# Editing a nanobody against the lactose-specific EIIA component

The target is the lactose-specific EIIA component of a bacterial phosphotransferase system (PTS), from the Terrabacteria group.

Target sequence: MNREEATLLGFEIVAYAGDARSKLLEALNAAQAGEYDRAEELVAAADDCIVDAHKAQTSLLAKEAQGDDIELSVTLMHGQDHLMTTILLKDLMKHLIELYKRGS

Starting nanobody: DVQLVESGGGLVQPGGSLRLSCAASGFTIRSKPLSWFRQAPGKEREFIGAIIGDNGAAYYADSEKGRFTISRDNSKNTLYLQMNSLRPEDTAVYYCAASKGALLSDEDNVEYWGQGTLVTVSS

This is the structural model for those sequences.
């Protein structure tokens, strides 16, 4: 995988992870407003975005497992950062929504 | 039935500008990866750039940096390619494409192609 391909793949991961993050933050706003069903729908939609980001990451892992050289790309590394922090936010969502429910 | 229909091609002088449109039907373009490719006479089809995600982030091949802008209008289900500072070597058939996944510059990942629109840049 050359640098241009790695950069494009990183951009794809950043875009999907960014969409997921936006949905998760909107879900928190919905939960703050007492709209818990809408919050859960937004979490599910964010998970779909994370699945798309994982497909891109899986293609990278498959190339590495085949022994292909993968050129360094700062954008690809940034894509991994975005995805990991977004997955962490998703994992916290159940707890964050529950806090809003208890504080209402 | 899925269709992608390009329009806006034509004859333009060097240094000029054109905006190409790609109207989609049979699917919603909002979250699907959308790309522009072109094929100059006697050359292989080449990737120009793509737009992905709900926020519409655009990315470009290194060869096209700075002259082309990809955008879309989700309410019109339409993809756009704004081309500025056109040169004779930009003469090609321009295609829009919808991809099913990763590595958008790979034609094998294209799920749907448009029919193409001819752009001629001639002095």
């Amino acid at each position: 995988m050359n640098r241009e391909e790695a950069t494009l793949l990183g951009f794809e991961i950043v875009a999907y992870a960014g969409d997921a993050r936006s949905k998760l933050l909107e879900a928190l706003n919905a939960a703050q407003a007492g709209e818990y069903d809408r919050a859960e729908e937004l979490v599910a939609a964010a998970d779909d975005c994370i699945v798309d980001a994982h497909k891109a990451q899986t293609s990278l892992l498959a190339k590495e497992a085949q022994g292909d050289d993968i050129e360094l790309s700062v954008t690809l590394m940034h894509g991994q950062d975005h995805l990991m922090t977004t997955i962490l936010l998703k994992d916290l969502m159940k707890h964050l929504i529950e806090l809003y429910k208890r504080g209402s | 039935d899925v269709q992608l229909v390009e329009s806006g091609g034509g004859l333009v002088q060097p240094g000029g500008s054109l905006r190409l449109s790609c109207a989609a039907s049979g699917f919603t373009i909002r979250s699907k990866p959308l790309s522009w490719f072109r094929q100059a006479p006697g050359k292989e089809r080449e990737f120009i750039g793509a737009i992905i995600g709900d926020n519409g982030a655009a990315y470009y091949a290194d060869s096209e940096k700075g002259r082309f802008t990809i955008s879309r209008d989700n309410s019109k289900n339409t993809l756009y390619l704004q081309m500025n500072s056109l040169r004779p070597e930009d003469t090609a058939v321009y295609y829009c494409a919808a991809s099913k996944g990763a590595l958008l510059s790979d034609e094998d990942n294209v799920e749907y192609w448009g029919q193409g629109t001819l752009v001629t840049v001639s002095s």

The site is mostly helical. Target Leu8, Phe11, Ala15 and Tyr16 offer nonpolar surface among the acidic Glu4, Glu5, Glu12 and Asp19, with Lys23 nearby. A second stretch runs from target Cys49 to Lys63.

Numbering is sequential along each chain, not an antibody scheme, and edits always name binder residues. All structures and outcomes here are computed predictions, untested by experiment.

## Trial 1: Asp54Thr+Asn55Asp

Both CDR2 residues make backbone hydrogen bonds to target Asp19, and Asp54 forms a salt bridge with target Lys23. With these edits, the binder is predicted to bind less avidly than the starting design. No reliable pose emerges, but moving the negative charge along the loop may sacrifice the salt bridge.

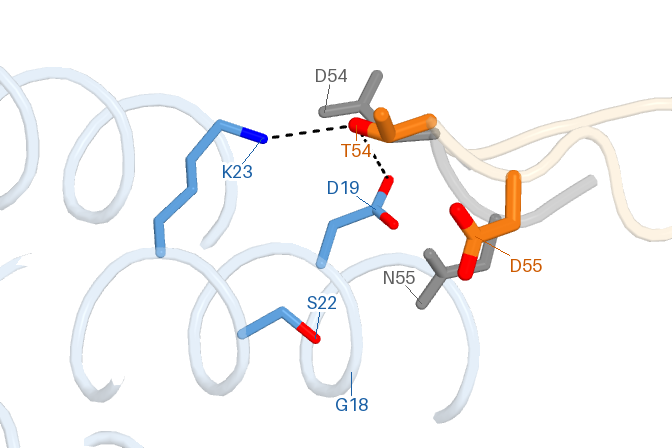
Asp54Thr+Asn55Asp near target Asp19 and Lys23, with old side chains gray, new ones orange and target residues blue. These views use one predicted model apiece and draw its polar contacts as dashes; only those that persist from model to model count as bonds in the text.

## Trial 2: Asp54Asn+Tyr59Val

In CDR2, Asp54 pairs with target Lys23, while Tyr59 rests on target Leu8 and Phe11. In predicted binding, this variant is inferior to the running best. Its placement is uncertain, and either the lost charge or the lost ring could be responsible.

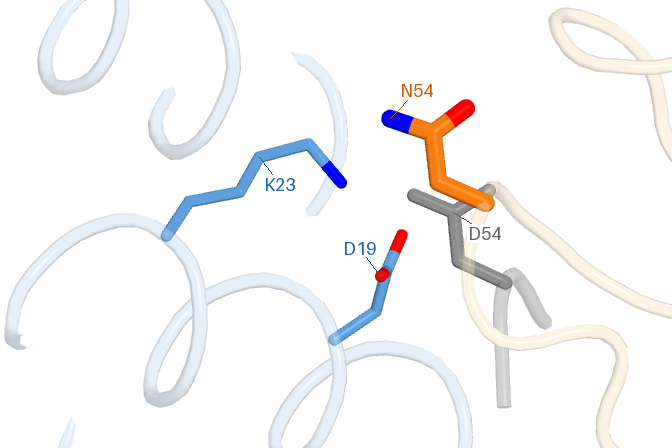
Asp54Asn beside target Asp19 and Lys23.

## Trial 3: Leu103Arg

Leu103 in CDR3 lies against target Glu5 and Leu8, with a backbone hydrogen bond to Glu12. The edit is predicted to preserve affinity and is not kept. Arginine retains only the hydrogen bond, and binder Ala102 leaves target Ala56. A positive charge near acidic residues may offset the lost packing.

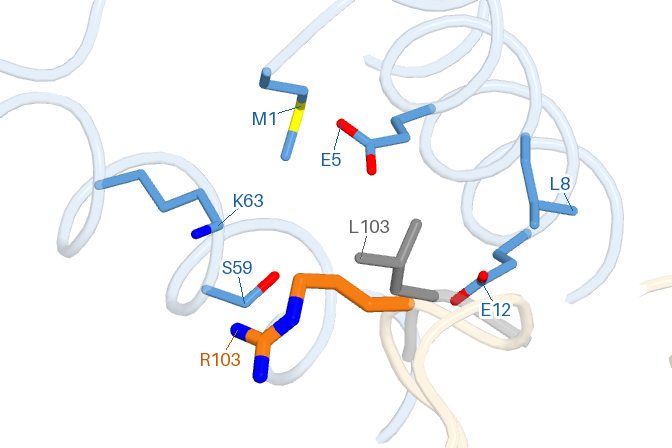
Leu103Arg with target Glu5, Leu8 and Glu12.

## Trial 4: Tyr59Met+Gly101Lys

Tyr59 covers target Leu8 and Phe11, whereas Gly101 in CDR3 has no steady partner. With these edits, the binder is expected to bind much as before, so the starting design stays.

Methionine keeps both contacts and adds target Glu12. Lysine reaches target Tyr16 and forms a salt bridge with Asp52. Gains at one position may cancel losses at the other.

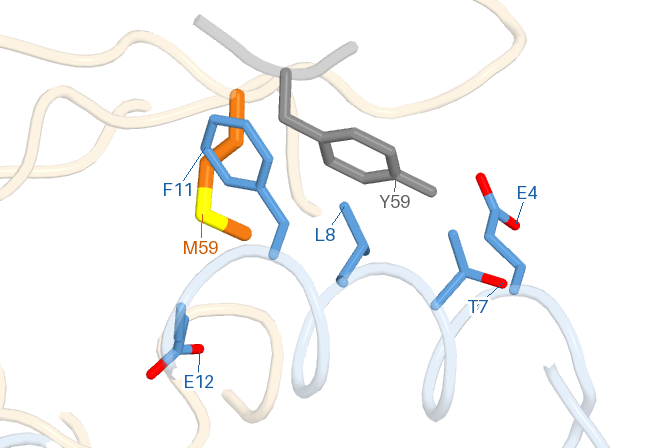
Tyr59Met with target Leu8, Phe11 and Glu12.

## Trial 5: Ile52Leu

Ile52 in CDR2 touches target Glu12 and Ala15. In modelled binding, the edit makes the binder superior to the running best, and it is carried forward. Leucine additionally reaches target Phe11 and Tyr16. The two side chains differ only in branching, so leucine's shape probably fits the helix better in this setting.

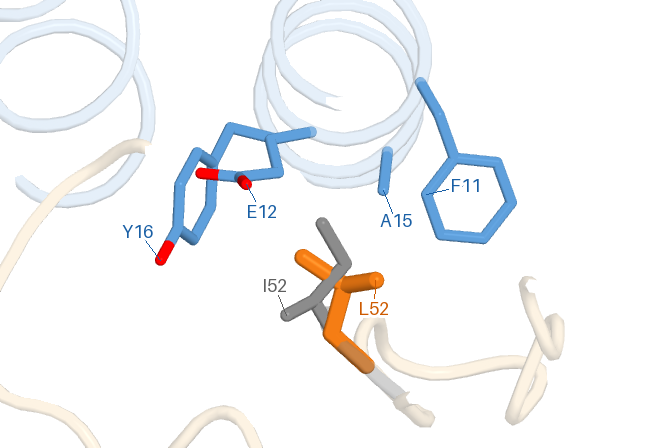
Ile52Leu among target Phe11, Glu12, Ala15 and Tyr16.

## Trial 6: Leu103Asp+Leu104Ile

Both CDR3 leucines make backbone hydrogen bonds to target Glu12, and Leu103 also contacts target Glu5 and Leu8. The variant is predicted to lower affinity sharply. It has no dependable pose, though a carboxylate facing these glutamates is a plausible source of repulsion.

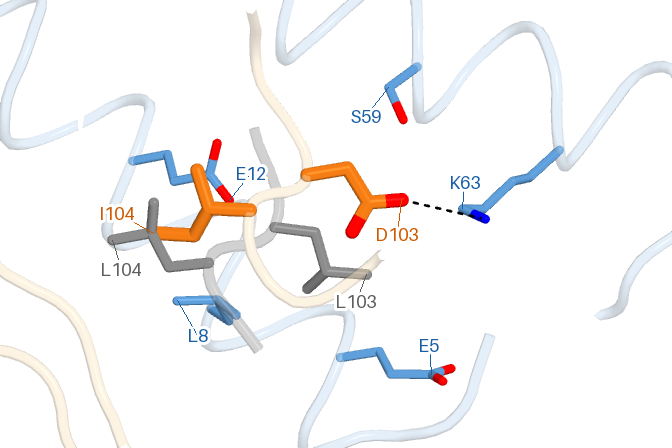
Leu103Asp+Leu104Ile near target Glu5, Leu8 and Glu12.

## Trial 7: Tyr59Val+Leu104Val

Tyr59 sits on target Leu8 and Phe11, and Leu104 on target Glu12. With two valines, the binder is predicted to bind less avidly. Both keep their partners, but binder Leu52 and Ala57 lose target Phe11. Smaller side chains may loosen the nonpolar patch, despite new hydrogen bonds from binder Asn55 to target Asp19.

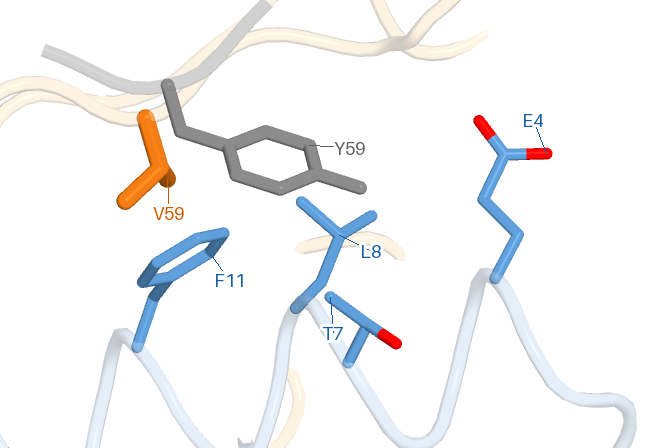
Tyr59Val beside target Leu8 and Phe11.

## Trial 8: Ala58Ile+Gly101Pro

Ala58 in CDR2 only grazes target Phe11, as Gly101 does target Glu12. In computed binding, this variant surpasses the running best, and both edits are kept.

Ile58 remains peripheral, while Pro101 nestles against target Tyr16, Asp52 and Lys55 and makes a backbone hydrogen bond with Ala56. Binder Leu103 loses its bond to target Glu12. Added packing and a stiffer loop could explain the gain, although neither edit is tested alone.

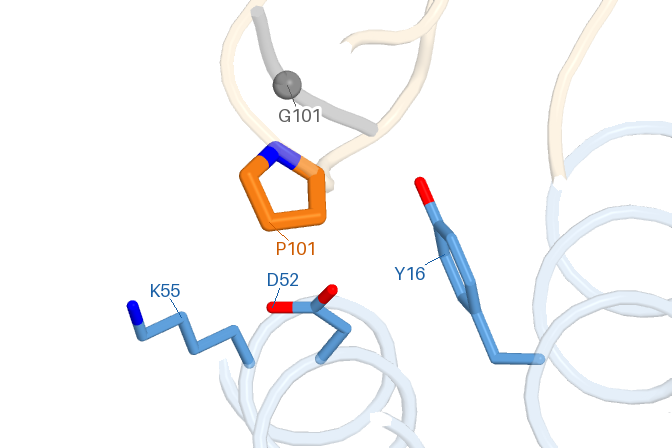
Gly101Pro with target Tyr16, Asp52 and Lys55.

## Trial 9: Asn55Asp+Tyr59Arg

Asn55 now only brushes target Asp19 and Ser22, while Tyr59 still covers target Leu8 and Phe11. The variant is modelled as strongly affinity-lowering. Its pose is unresolved, but an acid beside target Asp19 and a charge on the nonpolar patch could both be costly.

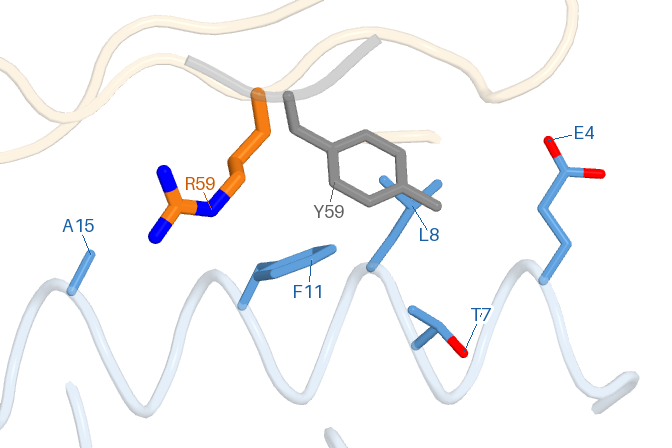
Tyr59Arg near target Leu8, Phe11 and Ala15.

## Trial 10: Leu103Gly

Leu103 leans on target Glu5 and Leu8. With glycine here, the binder is expected to bind far less avidly. The backbone bond to target Glu12 returns, but the side-chain packing disappears, and binder Pro101 loses its bond to target Ala56. A long side chain probably both fills space and steadies CDR3.

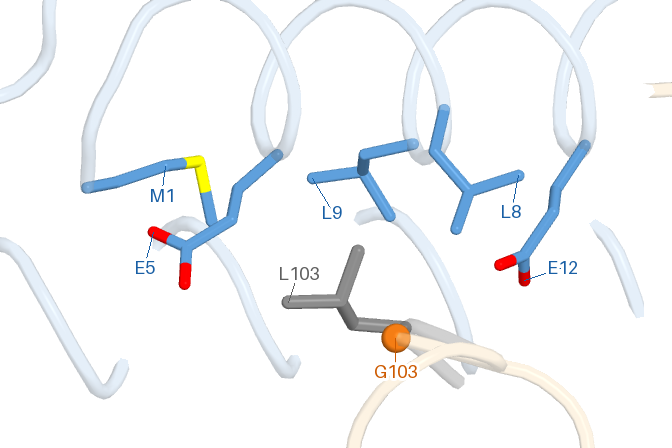
Leu103Gly with target Glu5, Leu8 and Glu12.

## Trial 11: Asp54Asn

Asp54 bridges to target Lys23 while lying close to the like-charged target Asp19. In predicted binding, this edit leaves the binder far inferior to the running best. There is no trustworthy pose to inspect. Because asparagine has similar size but no charge, the attraction to lysine seems to outweigh any repulsion between the acids.

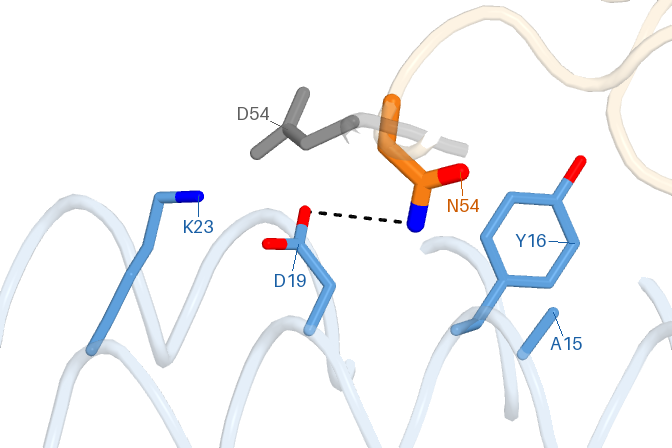
Asp54Asn near target Tyr16, Asp19 and Lys23.

## Trial 12: Leu52Ile+Ala102Gly

Leu52 contacts target Phe11, Glu12, Ala15 and Tyr16, while Ala102 in CDR3 skims target Leu9, Glu12, Ala56 and Ser59. The variant is predicted to enhance affinity and becomes the running best.

The restored isoleucine now reaches the same partners as leucine. Gly102 makes a backbone hydrogen bond to target Glu12, and binder Leu103 shifts to target Ser59 and Lys63. Glycine's flexibility may let CDR3 settle differently, but the two edits' contributions cannot be separated.

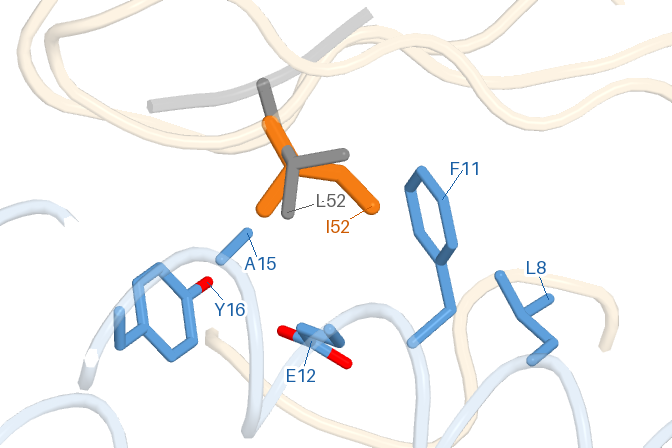
Leu52Ile among target Phe11, Glu12, Ala15 and Tyr16.

## Trial 13: Pro101Phe+Gly102Met

Pro101 fits against target Tyr16, Asp52, Lys55 and Ala56, and Gly102 bonds to target Glu12. With these edits, the binder is predicted to bind much less avidly. Phenylalanine finds no stable contact, while methionine touches target Leu9, Glu12, Tyr16 and Ala56 without glycine's hydrogen bond. The bulkier pair probably distorts a compact turn.

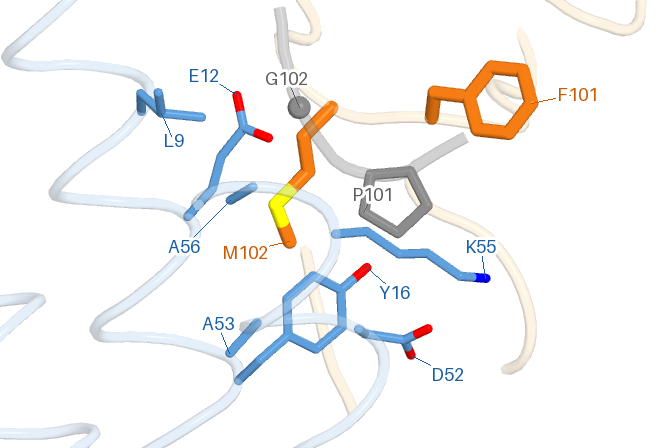
Pro101Phe+Gly102Met with target Glu12, Tyr16, Asp52 and Ala56.

## Trial 14: Tyr59Gln+Leu104Ile

Tyr59 lies over target Leu8 and Phe11, and Leu104 against target Glu12. In modelled binding, the variant falls far below the running best. Both replacements keep those partners, and binder Pro101 loses target Ala56. So small a change in contacts does not explain the size of the drop.

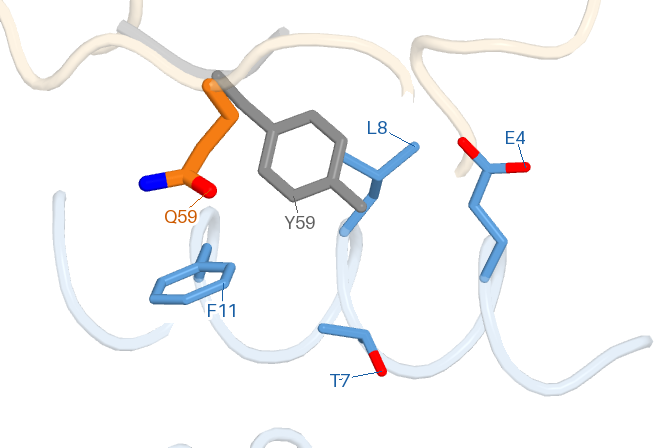
Tyr59Gln beside target Leu8 and Phe11.

## Trial 15: Asp54Tyr+Leu104Phe

Asp54 holds its salt bridge to target Lys23, and Leu104 touches target Glu12. The variant is computed to lower affinity greatly. Tyrosine meets target Asp19 and Lys23 without pairing charges, and phenylalanine stays on Glu12. Binder framework residues Phe47 and Asp62 lose, respectively, contact with target Leu8 and a bond to target Glu4, suggesting that the larger rings also shift the binder.

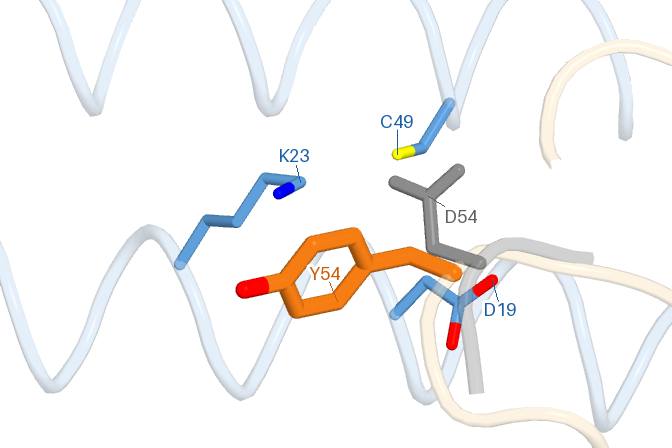
Asp54Tyr with target Asp19, Lys23 and Cys49.

## Trial 16: Ile52Tyr+Leu103Ala

Ile52 spans target Phe11, Glu12, Ala15 and Tyr16, while Leu103 meets target Ser59 and Lys63. With these edits, the binder is expected to bind less avidly. Tyrosine misses target Tyr16, alanine makes only glancing contacts, and binder Ala57 leaves target Phe11. One replacement may be too large and the other too small.

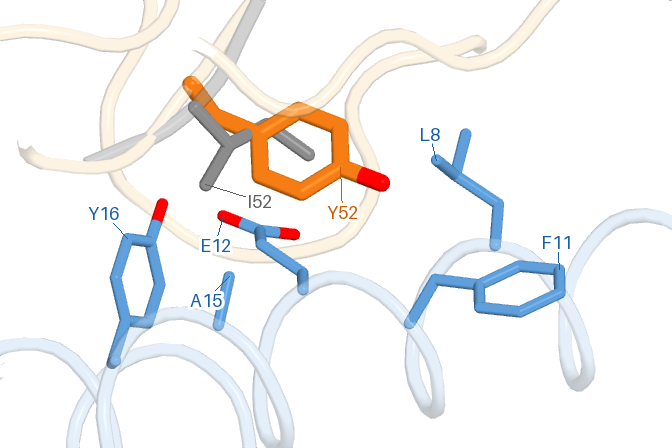
Ile52Tyr among target Phe11, Glu12, Ala15 and Tyr16.

## Trial 17: Leu103Asp+Leu104Ala

Leu103 rests on target Ser59 and Lys63, and Leu104 on target Glu12. In predicted binding, the variant is far inferior to the running best. Both new residues make backbone hydrogen bonds to target Glu12, but the packing is gone and Asp103 sits near target Glu5. Repulsion probably compounds the loss of nonpolar surface.

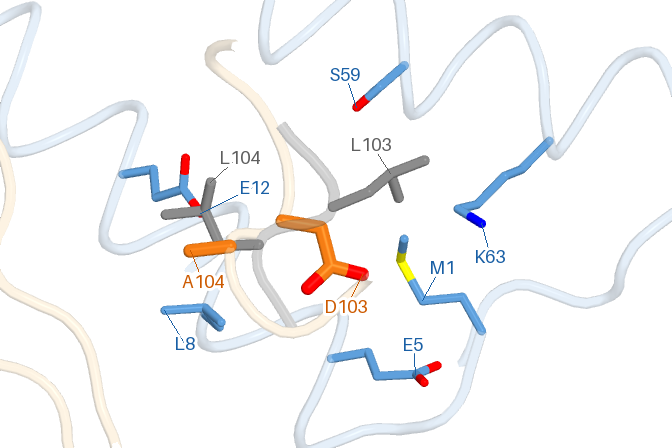
Leu103Asp+Leu104Ala with target Glu5, Glu12, Ser59 and Lys63.

## Trial 18: Tyr59Gln+Leu104Arg

Tyr59 contacts target Leu8 and Phe11, and Leu104 contacts target Glu12. The variant is modelled as strongly affinity-lowering. Glutamine keeps tyrosine's partners and arginine forms a salt bridge with target Glu12, but binder Leu103 moves from target Ser59 and Lys63 to Glu5. The new charge pair apparently cannot make up for replacing two large, mostly nonpolar side chains.

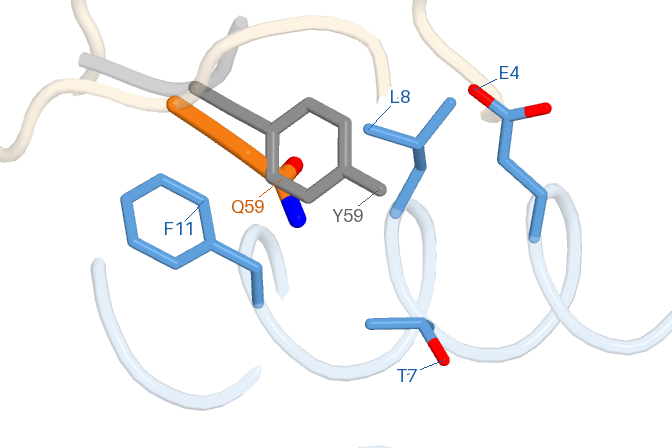
Tyr59Gln near target Thr7, Leu8 and Phe11.

## Trial 19: Pro33Asp+Asp54Ser

Pro33 in CDR1 lightly touches target Glu12 and Tyr16, while Asp54 pairs with target Lys23. With these edits, the binder is predicted to bind far less avidly. Asp33 hydrogen-bonds to target Tyr16 and Ser54 to target Asp19, but the salt bridge is lost. That loss, or the new acid near target Glu12, may outweigh these bonds.

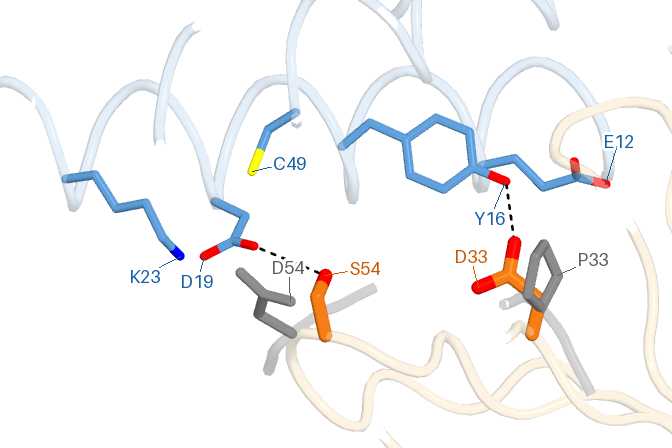
Pro33Asp+Asp54Ser with target Glu12, Tyr16, Asp19 and Lys23.

## The resulting design: Ala58Ile+Gly101Pro+Ala102Gly

The overall best comes from trial 12 and is predicted to bind far better than the start, with a confidently modelled interface. Binder position 52 has returned to isoleucine, leaving three net edits.

Final nanobody: DVQLVESGGGLVQPGGSLRLSCAASGFTIRSKPLSWFRQAPGKEREFIGAIIGDNGAIYYADSEKGRFTISRDNSKNTLYLQMNSLRPEDTAVYYCAASKPGLLSDEDNVEYWGQGTLVTVSS

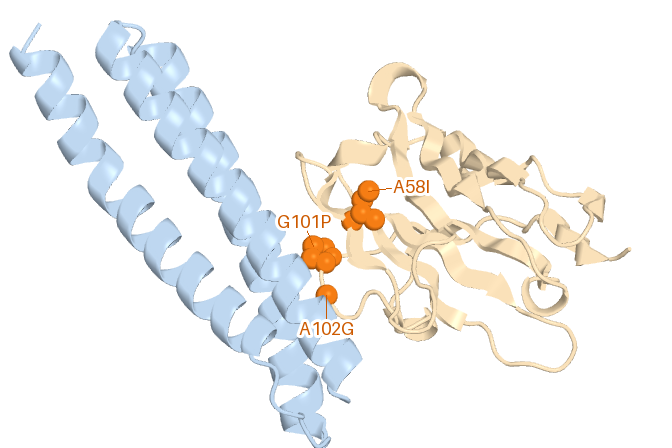
The final complex, with the target pale blue, the binder pale orange and side chains that differ from the start as orange spheres.

## What this target wants from a binder

In CDR2, the predictions favor isoleucine or leucine at position 52, against target Phe11, Glu12, Ala15 and Tyr16. They favor aspartate at 54 to pair with target Lys23, and tyrosine at 59 over target Leu8 and Phe11, where methionine may be tolerated. Binder Asn55 adds hydrogen bonds to target Asp19, while Ile58 has no clear role of its own.

In CDR3, they favor Pro101 followed by Gly102, which pack near target Tyr16 and bond to target Glu12, respectively, although each arrives alongside another edit. Position 103 appears to need a long side chain: leucine serves, and arginine matches it in the starting design. Leucine remains the choice at 104, where every replacement belongs to a pair with weaker predicted binding.

The predictions argue most directly against removing the charge at binder position 54 or the side chain at 103. Paired edits also caution against acids at 55 and 103, valine, glutamine or arginine at 59, and bulk at both 101 and 102. An added hydrogen bond or salt bridge is favored only so far as the surrounding fit survives.